# Reviewing a nanobody against the pyruvate/ketoisovalerate oxidoreductase gamma subunit

A phenylalanine on a helix, beside the open edge of a strand, is the landmark of this site on the target, pyruvate/ketoisovalerate oxidoreductases common subunit gamma. All structures and binding outcomes here are computed, and none is measured.

Target sequence: MREIRFHGRGGQGAVTAAQILADAVFREGKYSQAFPFFGAERRGAPVMAFARIDDRPIRVRSHVYEPDYVVVLDPTLLEVVKVTEGMREGGILIVNTERNPEDIACETCSKVATVDATTIALDILGVPITNTAILGAFAKATGEVKIETVLDSIRRMSPAKPEENARAAERAYSETKVLEV

Starting nanobody: EVQLVESGGGLVQPGGSLRLSCAASGFTFDGFYMYWVRQAPGKGLEWVATISPYGGITYYVDSVKGRFTISRDNAKKSLYLQMNSLRAEDTAVYYCARSLIMNFGPPGEDLDFDYRGQGTLVTVSS

Backbone model:
Amino acid sequence: MREIRFHGRGGQGAVTAAQILADAVFREGKYSQAFPFFGAERRGAPVMAFARIDDRPIRVRSHVYEPDYVVVLDPTLLEVVKVTEGMREGGILIVNTERNPEDIACETCSKVATVDATTIALDILGVPITNTAILGAFAKATGEVKIETVLDSIRRMSPAKPEENARAAERAYSETKVLEV
Amino acid sequence: EVQLVESGGGLVQPGGSLRLSCAASGFTFDGFYMYWVRQAPGKGLEWVATISPYGGITYYVDSVKGRFTISRDNAKKSLYLQMNSLRAEDTAVYYCARSLIMNFGPPGEDLDFDYRGQGTLVTVSS
Repeated sequence: MREIRFHGRGGQGAVTAAQILADAVFREGKYSQAFPFFGAERRGAPVMAFARIDDRPIRVRSHVYEPDYVVVLDPTLLEVVKVTEGMREGGILIVNTERNPEDIACETCSKVATVDATTIALDILGVPITNTAILGAFAKATGEVKIETVLDSIRRMSPAKPEENARAAERAYSETKVLEV
Repeated sequence: EVQLVESGGGLVQPGGSLRLSCAASGFTFDGFYMYWVRQAPGKGLEWVATISPYGGITYYVDSVKGRFTISRDNAKKSLYLQMNSLRAEDTAVYYCARSLIMNFGPPGEDLDFDYRGQGTLVTVSS
């Protein structure tokens, strides 16, 4: 089983990112789940979403406390949330940031990946909505899903601009910088 | 208060059709994956179909593919199941359900929905 925790702010679509990932995983013949953090939420406040991936049916329903992978949608969260909290040894951290992966601390990581998904989203979508683009970085850093499957899931699940959202994720896939630790 | 009210069940001959409806209230309907699940007499719950919040993505158990169609109308806060080419093995109580936890894969005996309606009975008999 692989466990994923998404960190974002209210309105940034962290749960939508988890849902798209889970759809892509399922279409590759695995089992998956996606869900928001269950609790009170305020717009602009730190929020979480979760996904799980397994070769067998998933019966766990708790929050993800010990993630294998952490995805950070908003780099400002690095200063206010311990995004690596509980992260498993040998995990992978994926961050939307213009910073290089060498500048991102993760003591338990085997890989750190960064992509400037905000600039990609601005260039392609005209808005700084990065939840679809960051999935391209996830695919590159983790290899859990093929980029082609992610792009197809994005096209099906994006309520607006499906082709532009897929192009943003494809560009993020190609532009992701990965540091192996 | 969350409510899900199913309707449209009844007695139908094999090969016939029924359309089930589910009226939702008390929550933001367009934020949820919606489900149809069924329970045959003396058996556990079986997942039948799933639809995404905006209706663009649908999933079906293999036994109903090509015969059943899940749909939703978010303006009316309604979920539907069009059932065509009905068979005796489709006889069950059908429930409309929602979940904040979206599970992908074969429906387990343990489907964890945070709310389920009272159900509507479908009987397929000659």

Numbering runs sequentially along each chain, without an antibody scheme. The landmark is target Phe26, which meets binder Tyr59 from CDR2 and Phe104 from CDR3. CDR3 also lies along the strand, where the backbones of binder Met102 and Phe104 hydrogen-bond to those of target Ala34 and Ser32.

## Ile101 to Asp and Met102 to His

Changing Ile101 to Asp and Met102 to His in CDR3 compromises predicted affinity for the target. Binder Ile101 rests against target Gln33, Phe35, Phe38 and Arg61, while Met102 lies against target Gln19. The new design cannot be placed reliably, so its contacts are unknown. A carboxylate probably suits the aromatic patch poorly, but the histidine may share the blame. The starting nanobody remains the working design.

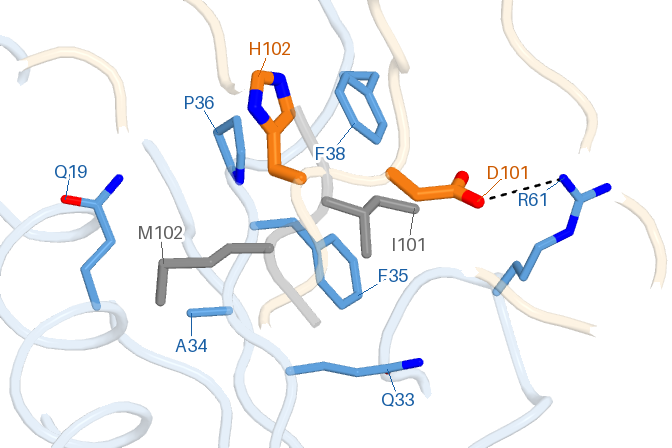
Ile101 to Asp and Met102 to His near target Gln19, Phe35 and Phe38, with old side chains gray, new ones orange and target residues blue. Here and below, any dashes link polar atoms that lie close in one sampled model; a bond that most other predictions lack is treated as absent in the text.

## Gly105 to Tyr

Compared with the working design, the binder carrying Gly105 to Tyr shows a loss of predicted affinity. This CDR3 glycine only grazes target Phe26 and Tyr31, and the tyrosine version has no dependable pose. The loop may lack room for a ring, or need a backbone shape that glycine adopts easily. Gly105 stays.

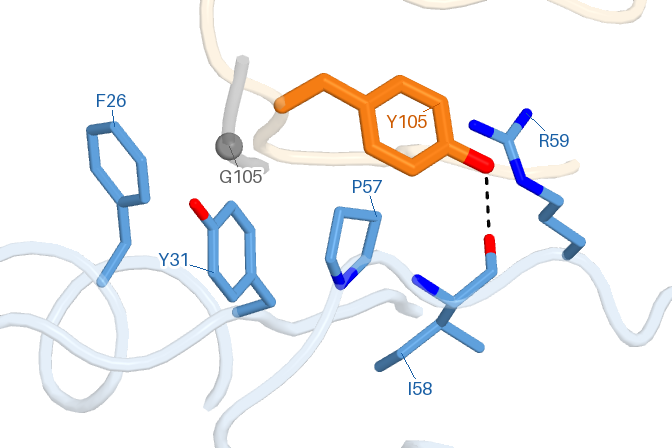
Gly105 to Tyr, with target Phe26, Tyr31 and Ile58.

## Glu109 to Pro and Asp110 to Tyr

Checked in silico, Glu109 to Pro with Asp110 to Tyr looks like an upgrade. CDR3 gives up the salt bridge from Glu109 to target Arg59 and the backbone hydrogen bond from Asp110 to target Arg61. The proline makes no lasting contact and the tyrosine only brushes target Arg59, but binder Pro106 gains packing against target Gly29. A better-seated loop may outweigh the lost polar bonds, though neither change can be credited alone. Both enter the working design.

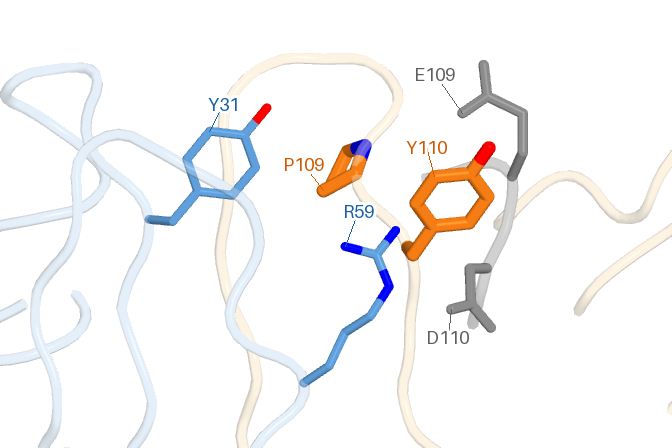
Glu109 to Pro and Asp110 to Tyr near target Tyr31 and Arg59, with the old binder laid onto the new pose.

## Tyr59 to Leu, Ile101 to Thr and Pro109 to Gly

With Tyr59 to Leu, Ile101 to Thr and Pro109 to Gly, the modelled hold on the target is far looser than the working design's. No trustworthy pose emerges. Leucine lacks the hydroxyl suited to Tyr59's hydrogen bond with target Asp23, threonine offers less nonpolar surface to target Phe35 and Phe38, and glycine makes the loop more flexible. Any of these could contribute, and all are dropped.

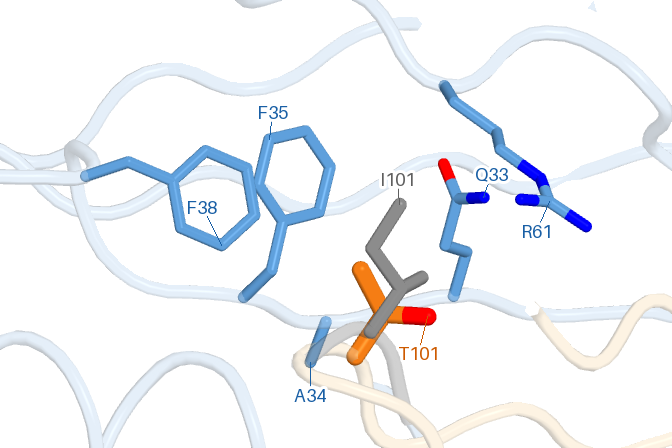
Ile101 to Thr, with target Gln33, Phe35, Phe38 and Arg61.

## Ser99 to Glu and Gly105 to Met

Next come Ser99 to Glu and Gly105 to Met in CDR3: predicted binding worsens sharply. Ser99 has no stable partner, and Gly105 skims target Phe26, Lys30 and Tyr31. Where the new side chains would sit is uncertain. Together with the tyrosine result, this suggests that position 105 dislikes bulk, although the added charge at 99 may also hurt. Neither change is kept.

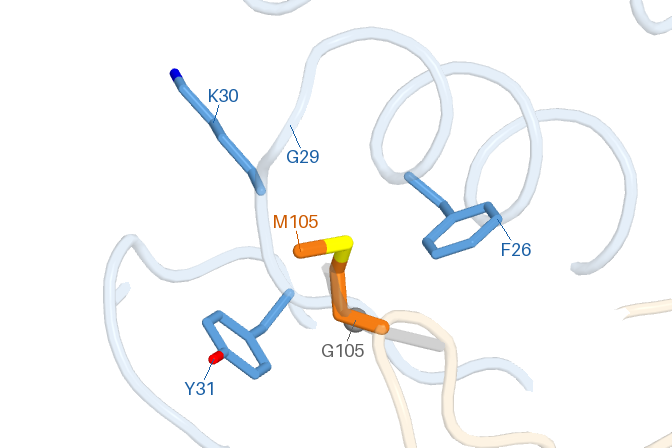
Gly105 to Met, with target Phe26, Gly29, Lys30 and Tyr31.

## Leu100 to Ile and Pro109 to Val

The computed affinity conferred by Leu100 to Ile and Pro109 to Val trails that of the working design. In CDR3, isoleucine keeps leucine's contact with target Phe38 and adds target Pro36, while valine, like proline, stays clear of the target. The contacts do not explain the loss, which might reflect altered backbone preferences. Leu100 and Pro109 stay.

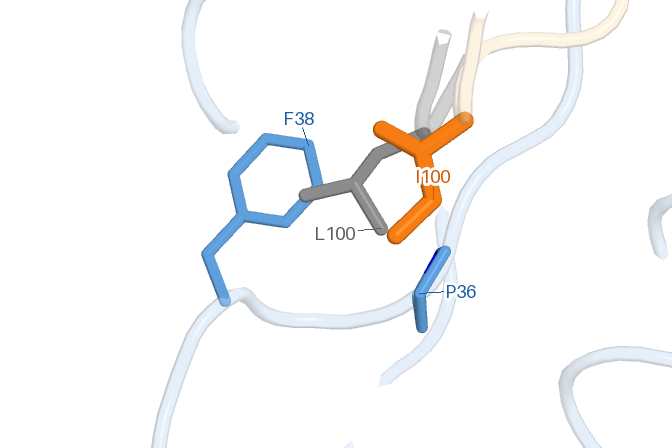
Leu100 to Ile, with target Pro36 and Phe38.

## Tyr110 to Ile

The Tyr110 to Ile change boosts predicted affinity. Where tyrosine only brushes target Arg59, isoleucine packs against target Tyr31, and a compact nonpolar side chain on that ring plausibly explains the gain. The rest of CDR3 adjusts too. Met102 reaches target Asp23, Asn103 moves its hydrogen bond from target Gln33 to the backbone of target Ile58, and Phe104 loses its packing with target Ala22 and Asp23. Ile110 joins the working design.

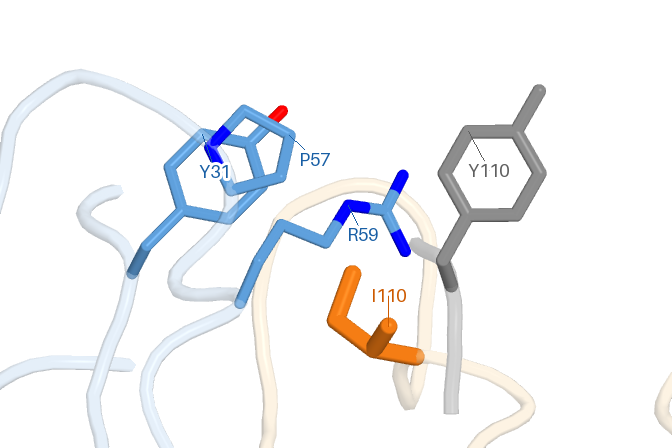
Tyr110 to Ile, with target Tyr31, Pro57 and Arg59.

## Asn103 to Thr

Relative to the working design, the binder carrying Asn103 to Thr shows a loss of computed affinity. The hydrogen bond from this CDR3 position to target Ile58 gives way to glancing contact with target Ser32 and Gln33. Binder Phe104 regains target Ala22, but binder Tyr59 slips off target Phe26, and Met102 off target Ala22 and Asp23. Threonine probably lacks the reach of asparagine's amide, and Asn103 is retained.

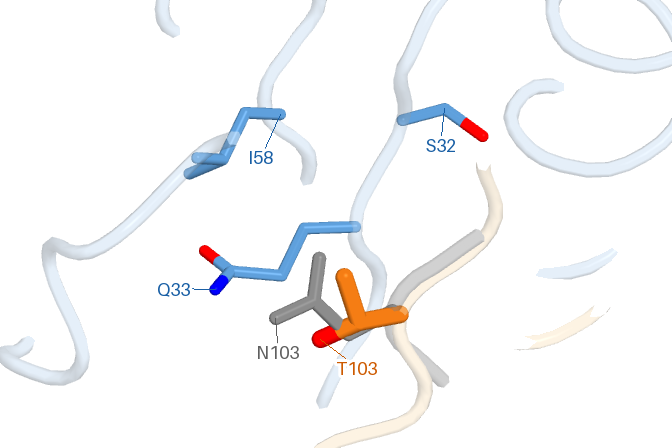
Asn103 to Thr, with target Ser32, Gln33 and Ile58.

## Pro106 to Glu

In silico, Pro106 to Glu looks like a major downgrade. This CDR3 proline sits against target Gly29 and Tyr31, with a backbone hydrogen bond to the latter. The glutamate design finds no convincing placement. A flexible, charged side chain likely sacrifices both the ring's packing and its restraint on the loop, so Pro106 stays.

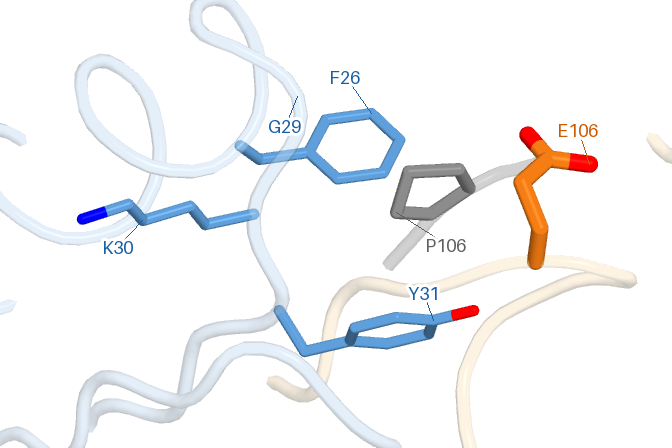
Pro106 to Glu, with target Phe26, Gly29, Lys30 and Tyr31.

## Asp30 to Ser, Met102 to Leu and Pro107 to Gly

Judged against the working design, the variant with Asp30 to Ser, Met102 to Leu and Pro107 to Gly has a firmer predicted hold. Binder positions 30 in CDR1 and 107 in CDR3 make no persistent contact before or after. Leu102 keeps the backbone bond to target Ala34 but sheds methionine's packing with target Gln19, Ala22, Asp23 and Ala34.

Meanwhile, binder Phe104 returns to target Ala22 and Asp23, Asn103 switches back to target Gln33, and binder Asp112 loses packing against target Arg61. The shorter leucine may let Phe104 settle onto the helix, but its effect is not isolated. All three changes carry forward.

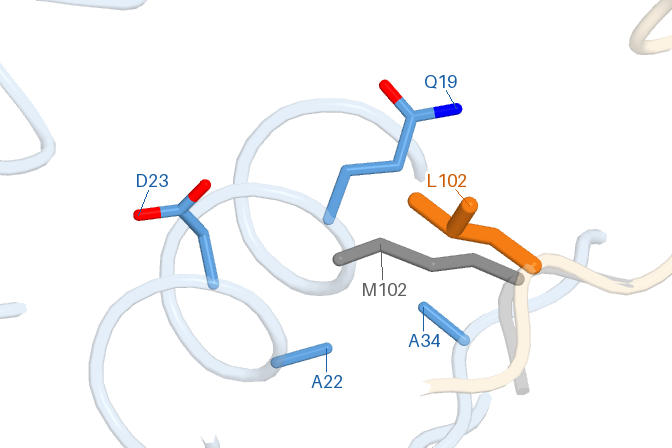
Met102 to Leu, with target Gln19, Ala22, Asp23 and Ala34.

## Ile57 to Thr

Here the change is Ile57 to Thr in CDR2: modelled binding worsens. Both side chains touch target Met157, but with threonine, nearby binder Tyr59 loses its hydrogen bond to target Asp23. That loss, and a more polar partner for the methionine, may account for the result. Ile57 is kept.

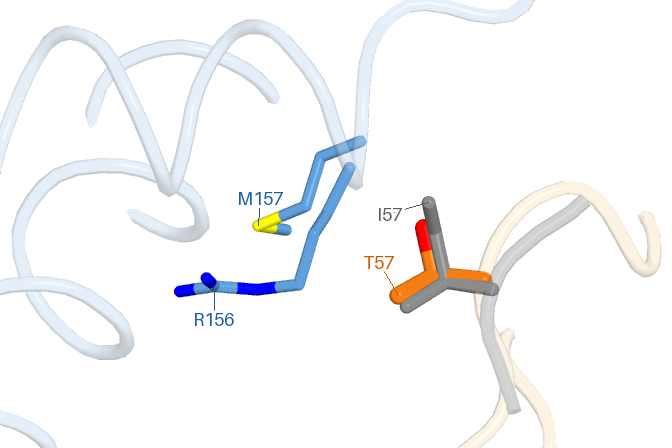
Ile57 to Thr, with target Arg156 and Met157.

## Ile57 to Tyr and Phe104 to Tyr

The affinity expected from Ile57 to Tyr and Phe104 to Tyr falls far below that of the working design. Tyr57 leaves target Met157 for target Val15, Thr16 and Gln19. Binder Tyr59 picks up the methionine and loses its bond to target Asp23, while binder Tyr33 loses its packing with target Gln19. Tyr104 keeps phenylalanine's contacts. The rearrangement points toward position 57, but a cost from the new hydroxyl at 104 cannot be excluded. Both changes are discarded.

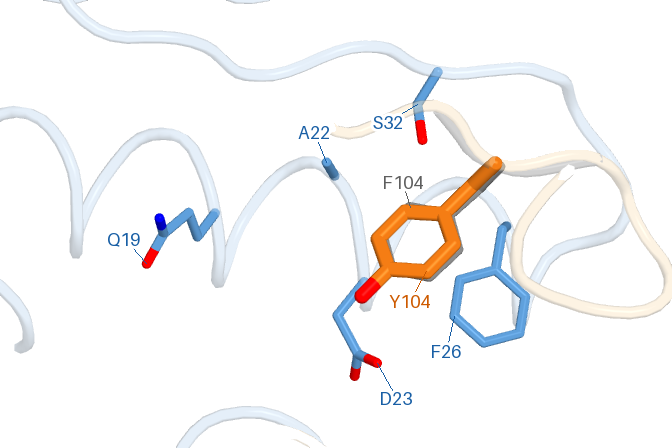
Phe104 to Tyr, with target Ala22, Asp23, Phe26 and Ser32.

## Ile57 to Thr, Asn103 to Thr and Ile110 to Pro

Combining Ile57 to Thr, Asn103 to Thr and Ile110 to Pro severely compromises predicted affinity. Only faint contacts replace, respectively, the packing with target Met157, the hydrogen bond to target Gln33 and the packing with target Tyr31. Binder Tyr33 also lets go of target Gln19. New contacts from binder Tyr54 to target Pro159 and from Leu102 to target Ala34 do not compensate. Each threonine is unfavorable alone, so their costs may add, while proline's share is unknown. The working design stands.

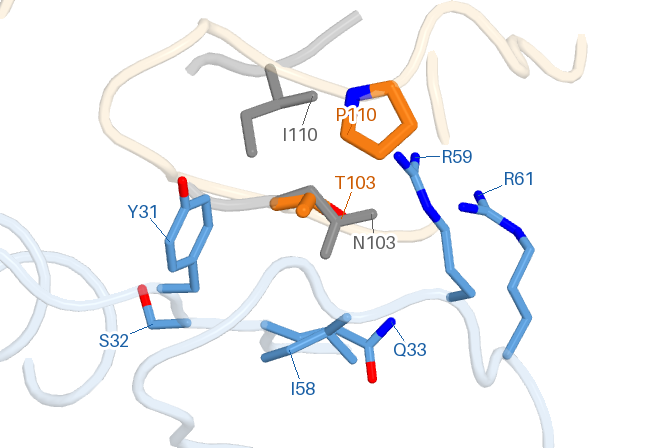
Asn103 to Thr and Ile110 to Pro, with target Tyr31, Gln33, Ile58 and Arg59.

## Tyr33 to Phe and Ile110 to Asp

Against the working design, the binder carrying Tyr33 to Phe and Ile110 to Asp loses predicted affinity. In CDR1, Phe33 still leans on target Gln19 but has no hydroxyl to bond with it. Asp110 leaves target Tyr31 and scarcely reaches target Ile58. Either loss could matter, and neither change is adopted.

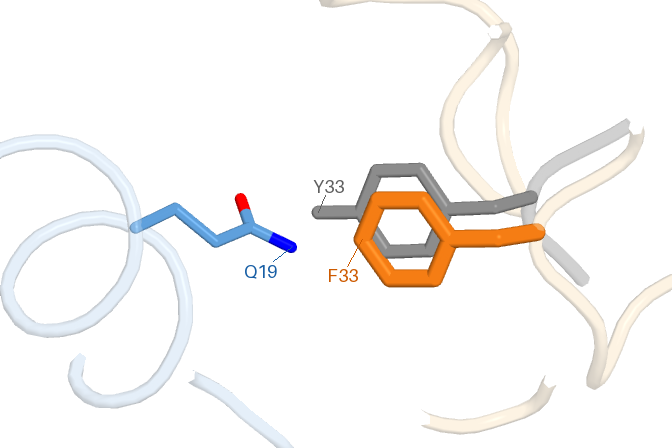
Tyr33 to Phe, with target Gln19.

## Pro53 to Gln

Checked computationally, Pro53 to Gln looks like an upgrade. The CDR2 proline has no regular contact with the target, whereas glutamine lightly touches target Gln19 and Pro36. Such marginal contacts do not explain the gain, though removing proline may let CDR2 relax. Gln53 is kept.

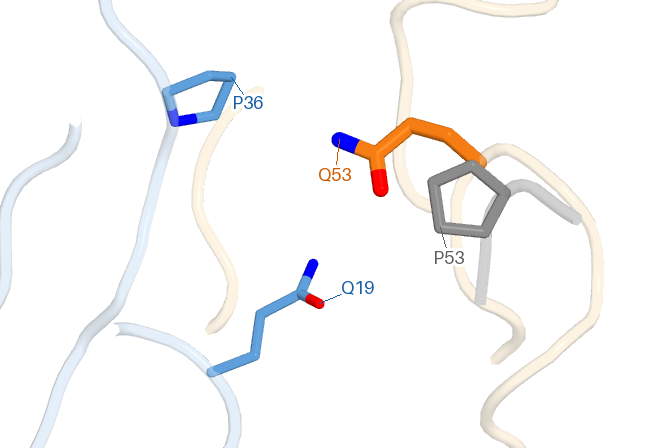
Pro53 to Gln, with target Gln19 and Pro36.

## The changes together

The best design overall carries Asp30 to Ser, Pro53 to Gln, Met102 to Leu, Pro107 to Gly, Glu109 to Pro and Asp110 to Ile. It is predicted to bind far better than the starting nanobody, and its interface is modelled with confidence.

Final nanobody: EVQLVESGGGLVQPGGSLRLSCAASGFTFSGFYMYWVRQAPGKGLEWVATISQYGGITYYVDSVKGRFTISRDNAKKSLYLQMNSLRAEDTAVYYCARSLILNFGPGGPILDFDYRGQGTLVTVSS

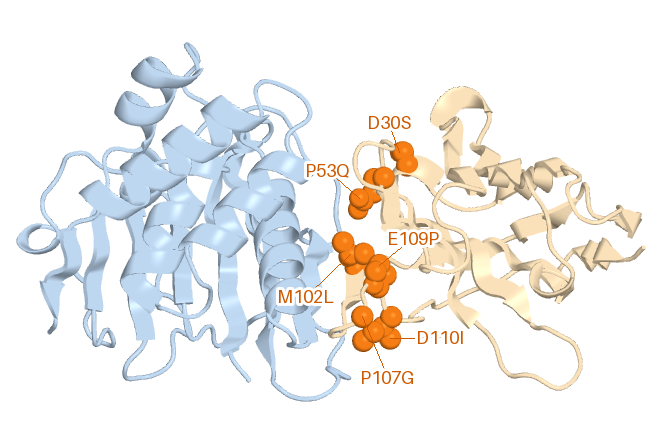
The whole final complex, with the target pale blue, the binder pale orange and side chains that differ from the start as orange spheres.

## What this target wants

The predictions favor a CDR3 whose backbone at 102 and 104 pairs with target Ala34 and Ser32, with nonpolar side chains around that pairing. Binder Leu100 and Ile101 cover the patch at target Phe38, Phe104 lies against the helix at target Phe26, and Pro106 and Ile110 meet target Tyr31. From CDR2, a medium-sized hydrophobic residue such as Ile57 suits target Met157.

The favored polar links run from binder Tyr33 to target Gln19, binder Tyr59 to target Asp23 and binder Asn103 to target Gln33. The salt bridge from binder Asp112 to target Arg61 is also present, though its value is untested. Glutamine is preferred over proline at binder position 53, and the acids at 109 and 110 appear dispensable.

Single changes to the binder argue against threonine at 57 or 103, tyrosine in place of Gly105 and glutamate in place of Pro106. Combined changes warn less directly against polar residues at 101, tyrosine at 57 or 104, methionine at 105 and removing the hydroxyls at 33 and 59.